Target, anthranilate 1,2-dioxygenase from Pseudomonadota (possibly a single domain): MISIENRNAVTDLLAAATLRLDEDELESWVECFEETAVYRILSRENVARGLPLPLFQCDNKNMLRDRVLSLRKANVTNPHRDCHVAGLPALEAEADGTISVTSSYALYQTDPDGVGRLFSVGRYRDRIRIAGSAAKFIERVVIVDMFSIPTMLSTPI

Starting nanobody, the binder: EVQLVESGGGLVQPGGSLRLSCAASDYLSSFLATGWYRQAPGKGREFVAAIQLDGGTSYADSVKGRFTISRDNSKNTVYLQMNSLRAEDTAVYYCAAIRNTRGLKTYWGQGTQVTVSS

Structure prediction before any mutation:
Amino acid sequence: MISIENRNAVTDLLAAATLRLDEDELESWVECFEETAVYRILSRENVARGLPLPLFQCDNKNMLRDRVLSLRKANVTNPHRDCHVAGLPALEAEADGTISVTSSYALYQTDPDGVGRLFSVGRYRDRIRIAGSAAKFIERVVIVDMFSIPTMLSTPI
Amino acid sequence: EVQLVESGGGLVQPGGSLRLSCAASDYLSSFLATGWYRQAPGKGREFVAAIQLDGGTSYADSVKGRFTISRDNSKNTVYLQMNSLRAEDTAVYYCAAIRNTRGLKTYWGQGTQVTVSS
């Protein structure tokens, strides 16, 4: 049974994660994760095959910080503005007190000329821990559908 | 059609080093990720290391600190530097790459044998 308070904490975390990416607040987005959290991007087909080669992977929060720092230093050669649209999350309580969450997403990007396009669609598969009133990811797996991934996959989804 | 050709395998003593190479038949920039898997006798294939298009790397826990993945885009080649080799590293090592053409298709090499024994 997941309390209303815990559902709200999860929903607030999910909103913060996408809004921080959309607002180019990458450093704050990293703070959505616990220190040992894993973030990875996998293709749907490779997950089904049981041998996913990760398209993007960080094994802990320090690796996420390093990726954000590298992105800031590169003076992004493909500037864009992101807009995440996420579906309602499906929550399931786990025996260890954490919460598993599945949600759909669509990510749109616009270029500096104002031309917007669908960049990525897929699912988030999350594991979330709540401590007091704060929720954080202990794992976020982005499972991308196969039909549309740009050649430059540098910014988190 | 993409071909991946591994080389650099062989017999090495524990504590030794080897460098594996994976030559791709197309530009590395056409892949979202390239990496290495291995398969020990009687076991399933397991992830070893990957390098993504943006240069980010990831490693299996069992090889962190000992193995380094890298690439040379001018030679269309991905490398796996394996240091401090152990008997449990004995396996056939496979190169893999993901291309975003007709979905996220994974291509595999034929493998190169690495044997660590005294």

The site comprised a target stretch from P52 to D59, helix residues N46, M63 and R67, strand residues S43 and V144, and a largely hydrophobic loop from M146 to L153. Numbering is sequential along each chain, with no antibody scheme applied. All structures and binding effects were computed, and none was measured. Each mutant was built on, and compared with, the best binder up to that point, called the working design.

The first mutation was S58->D in CDR2, where the serine lay against target Q57. It came out behind in the prediction and was discarded. No reliable pose emerged, but the new negative charge may have been repelled by target D59.

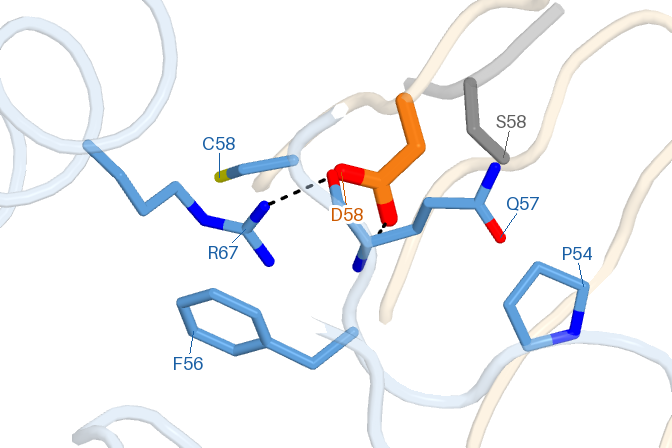
S58->D near target Q57 and R67, with the old side chain gray, the new one orange and target residues blue. Here and below, any dashes link polar atoms that lie close in one sampled model; some don't hold up in repeat predictions, and the text doesn't count them.

R102->P replaced a CDR3 arginine that had no consistent contact with the target. The mutant was expected to enhance affinity and became the working design. The proline only grazed target F147, so any benefit more likely came from stiffening the loop.

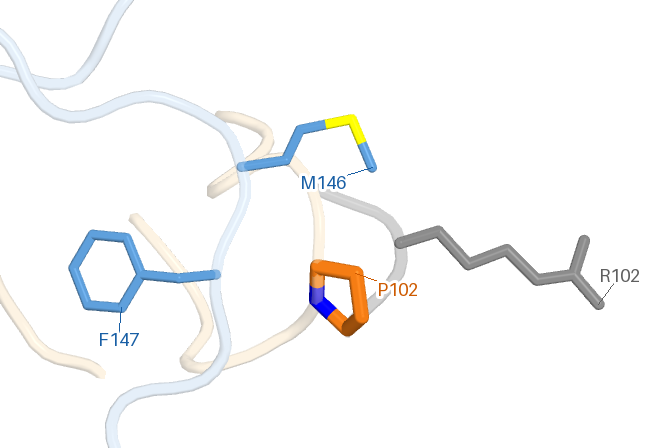
R102->P beside target M146 and F147.

A33->N changed a CDR1 alanine that rested on target L53. This mutant scored below the working design and was dropped. It could not be placed with confidence, and a larger, polar side chain may have fitted poorly against the leucine in this background.

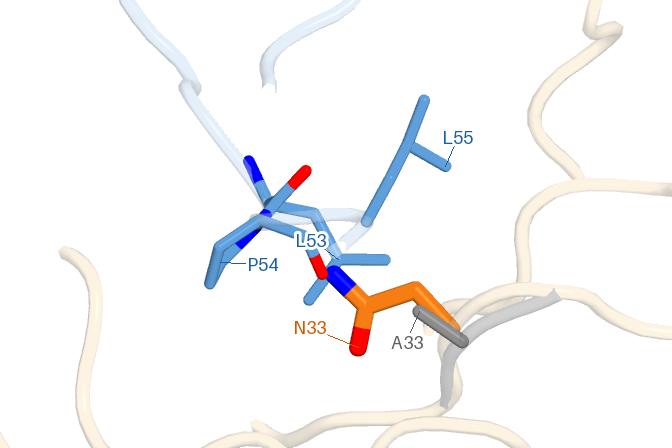
A33->N overlaid on the working design's pose, with target L53, P54 and L55.

S58->R put a long, positive side chain in place of the serine touching target Q57. It came out far ahead in the prediction and was carried forward. The arginine lay along target Q57, D59 and M63 and formed a salt bridge with D59, a plausible reason why it succeeded where aspartate had not. Binder Q52 and L53 gained hydrogen bonds to the target backbone at Q57 and L55, respectively, while binder F47 and A50 left target P54.

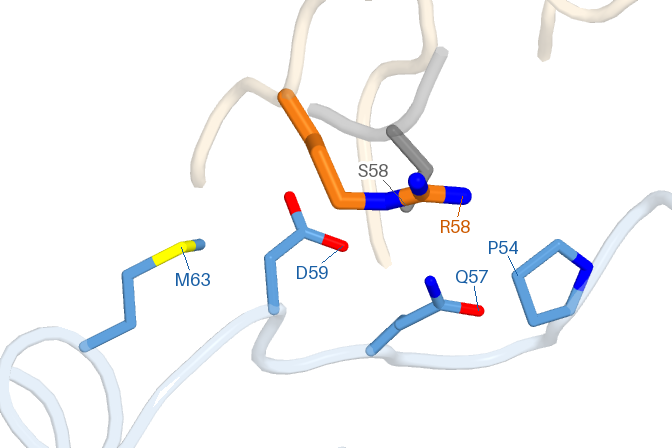
S58->R with target Q57, D59 and M63.

D54->L removed a CDR2 aspartate that touched target F56 and formed a salt bridge with R67. The change was predicted to be highly damaging and was not kept. Leucine contacted target F56 and L153 and made a backbone hydrogen bond to R67, but the salt bridge was gone and neighboring binder L53 lost its hold on target L55 and I149. Leucine's shape may have suited this spot poorly.

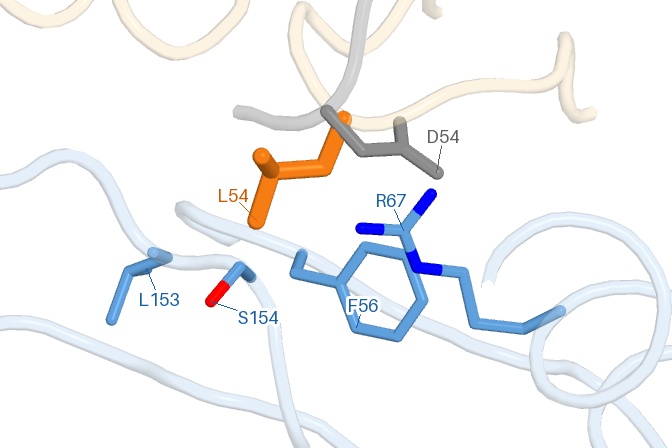
D54->L among target F56, R67 and L153.

P102->V exchanged the CDR3 proline that brushed target F147. The mutant scored far below the working design, so proline stayed. Valine made no lasting target contact, and binder L53 came away from target I149. Since both arginine and valine trailed proline, the ring's restraint on the backbone probably mattered more than hydrophobicity.

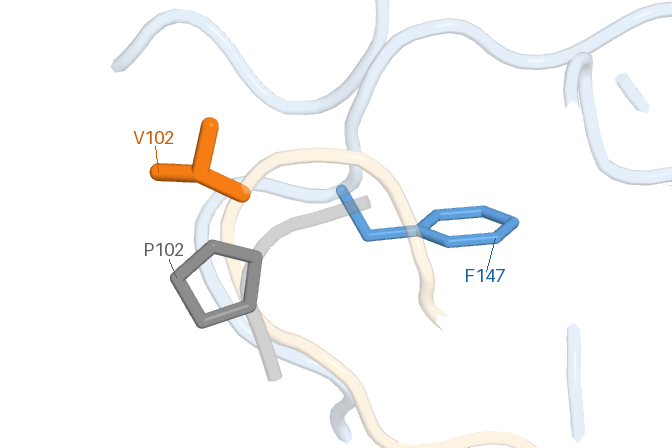
P102->V next to target F147.

L53->W and R58->A were combined in CDR2. Binder L53 had shared a backbone hydrogen bond with target L55 and touched L55, I149 and L153, while R58 had contacted Q57 and M63 and paired with D59. The pair was expected to reduce affinity and was set aside. Tryptophan reached target L71, M152 and L153 but lacked the backbone bond, and alanine touched only Q57. Losing the salt bridge probably contributed, although the two effects could not be separated.

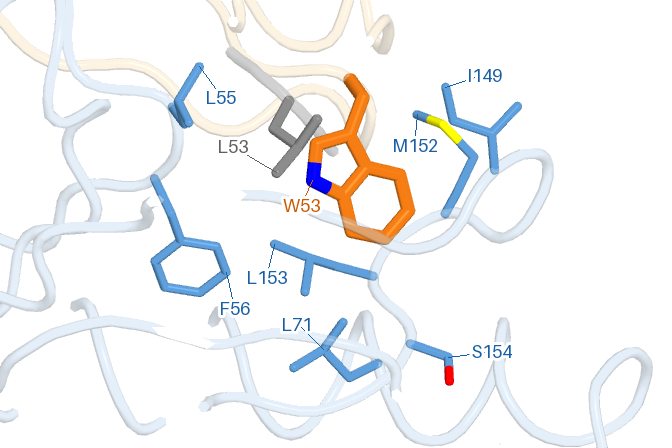
L53->W, from the mutant also carrying R58->A, with target L55, L71, I149, M152 and L153.

L53->N, at the same CDR2 leucine, was paired with L104->I, at a CDR3 leucine lying on target S43 and F147. This mutant fell far behind in the prediction and was rejected. Its pose was too uncertain to interpret. A polar amide among hydrophobic residues or new branching close to the CDR3 backbone could each have been responsible.

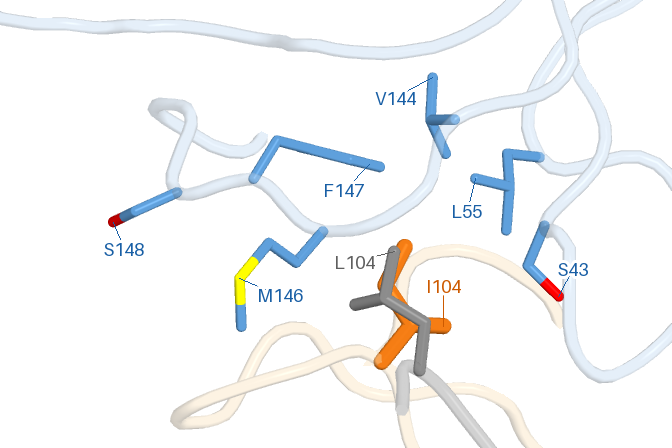
L104->I, from the mutant also carrying L53->N, with target S43, M146 and F147.

Q52->A and L53->F altered adjacent CDR2 residues. Binder Q52 had touched target F56 and Q57 and hydrogen-bonded to the Q57 backbone, and binder L53 had sat against target L55, I149 and L153. Together they were expected to reduce affinity sharply, and neither was retained. No dependable pose was found. Removing the glutamine's contacts, crowding in an aromatic ring, or both may have unseated the loop.

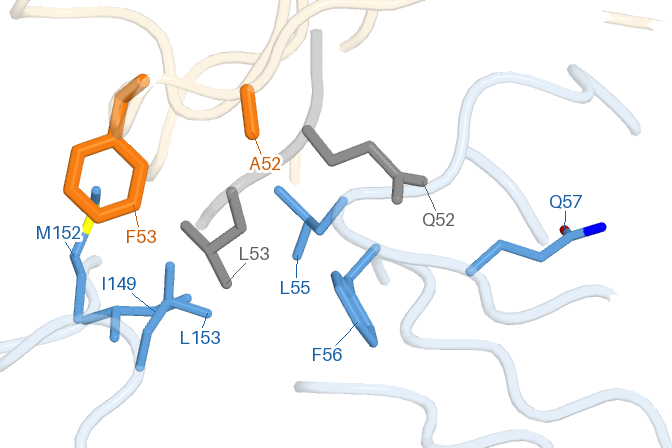
Q52->A and L53->F overlaid on the working design's pose, with target L55, F56, Q57 and I149.

L32->G removed a CDR1 side chain that rested on target L55. It scored far below the working design and was abandoned. Glycine scarcely reached L55, and binder L53 lost its contacts with target L55 and I149, although binder L104 picked up V144. The leucine probably helped to cover this hydrophobic patch and steady the loops around it.

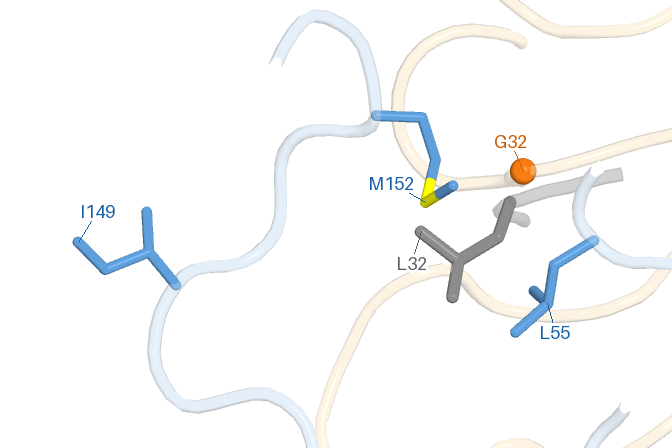
L32->G with target L55, I149 and M152.

A33->N was tried again, now with D54->V. The alanine by then touched target L55, and the aspartate still contacted F56 and paired with R67. The combination was predicted to be advantageous and became the working design. N33 lay against target L53 and hydrogen-bonded to the P54 backbone, while V54 nestled against target F56, R67 and L153. These gains may have offset the lost salt bridge. Binder L53 lost the same contacts as with D54->L, so that loss alone did not explain the earlier result. Neither mutation could be credited individually, because A33->N had been tested alone only before R58 was present and D54->V never was.

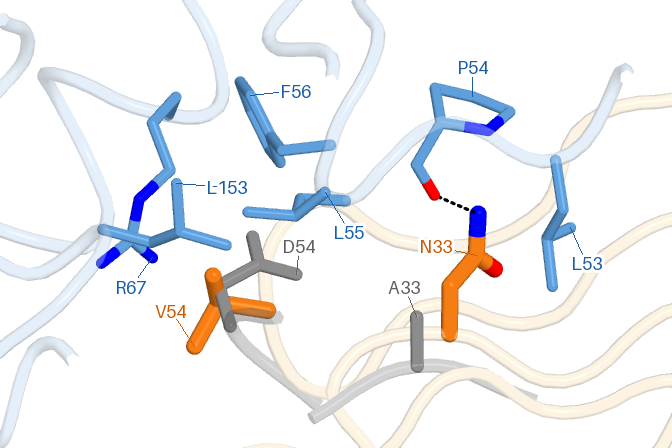
A33->N and D54->V with target L53, P54, F56, R67 and L153.

N33->W replaced the asparagine that touched target L53 and bonded to the P54 backbone. The mutant came out far behind in the prediction, and asparagine was kept. There was no trustworthy pose, but tryptophan was probably too bulky for a space that had held alanine and asparagine.

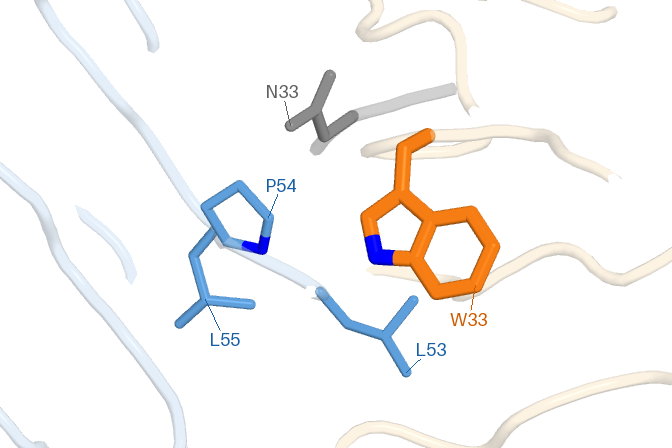
N33->W against target L53, P54 and L55.

G103->S added a side chain to a CDR3 glycine whose backbone hydrogen-bonded to that of target F147. It was predicted to be tolerated, with no clear gain, so glycine stayed. Serine only skimmed target F147 and S148 and lacked that bond, but a new one from binder N100 to the target T151 backbone may have compensated.

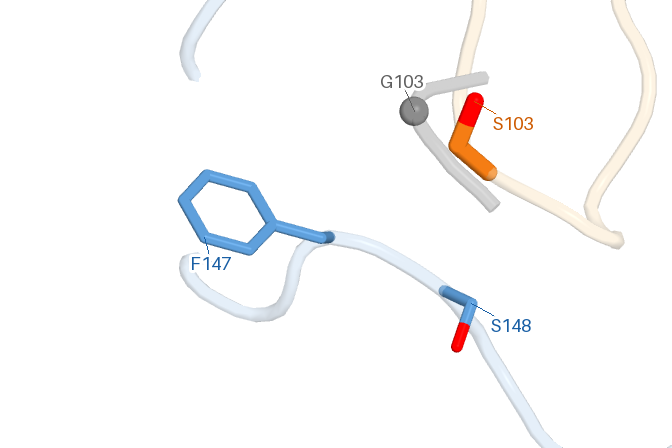
G103->S beside target F147 and S148.

L32->F enlarged the CDR1 leucine on target L55. The mutant scored about level with the working design and was not adopted. Phenylalanine kept the L55 contact and also reached target L153, suggesting that leucine already supplied enough hydrophobic cover.

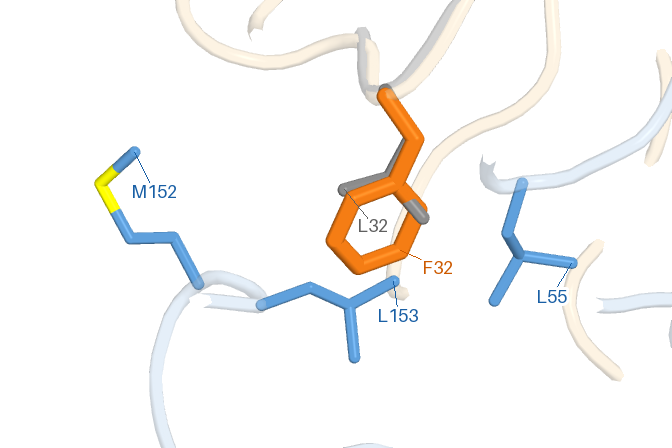
L32->F with target L55, M152 and L153.

L104->A shortened the CDR3 leucine that touched target S43, L55 and F147 and shared a backbone hydrogen bond with F147. Affinity was expected to stay about the same, and the leucine remained. Alanine retained only the L55 contact, so the others apparently contributed little.

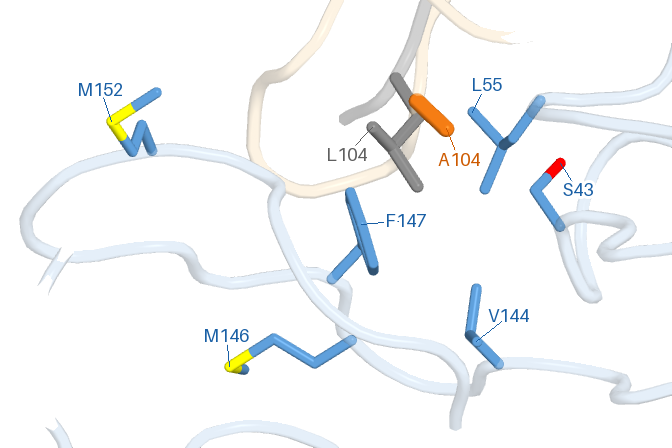
L104->A with target S43, L55 and F147.

N33->D placed an acid where the CDR1 asparagine met target L53 and the P54 backbone. It was predicted to be severely damaging and was discarded. No convincing pose emerged. Aspartate is about the same size but lacks the amide hydrogen-bond donor, and it would probably have put a charge against a leucine and a backbone carbonyl.

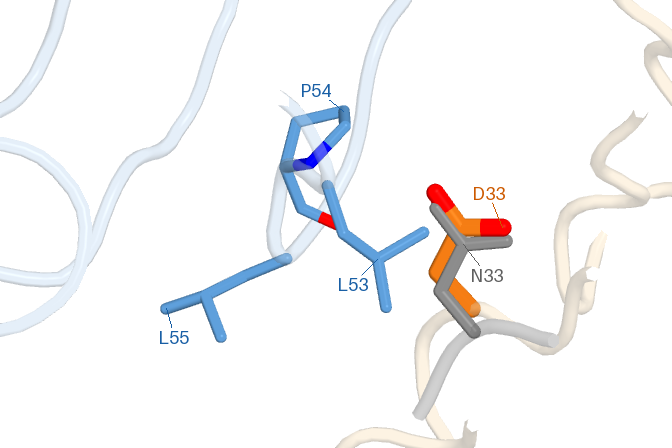
N33->D near target L53, P54 and L55.

The best design overall carried A33->N, D54->V, S58->R and R102->P. It came out far ahead of the starting nanobody in the prediction, with a confidently modelled interface.

Final sequence: EVQLVESGGGLVQPGGSLRLSCAASDYLSSFLNTGWYRQAPGKGREFVAAIQLVGGTRYADSVKGRFTISRDNSKNTVYLQMNSLRAEDTAVYYCAAIRNTPGLKTYWGQGTQVTVSS

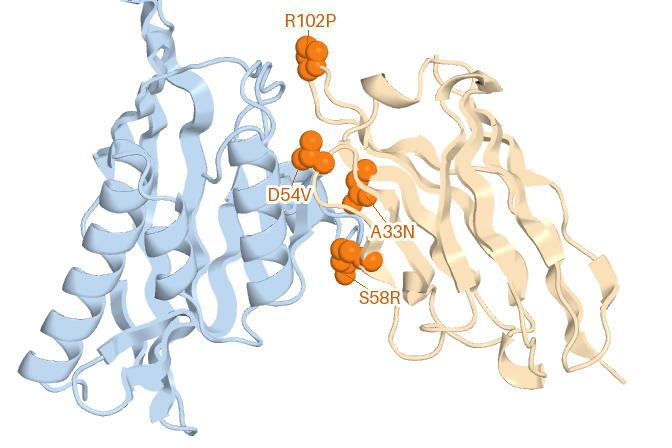
The final complex, with the target pale blue, the binder pale orange and side chains that differ from the start as orange spheres.

Against this target, the predictions favored a binder with arginine at 58 to pair with target D59, a hydrophobic side chain at 32 to cover target L55, and proline at 102, probably to shape CDR3. They also favored asparagine at 33, bonding to the target P54 backbone, together with valine at 54 against target F56, R67 and L153. Binder Q52 and L53 were best left alone, though they were changed only in double mutants. Binder Y37, I98, T106 and W108 completed the modelled interface but were never varied, while positions 103 and 104 accepted serine and alanine, respectively. The predictions argued against aspartate at 33 or 58, tryptophan at 33, glycine at 32, leucine at 54 and valine at 102.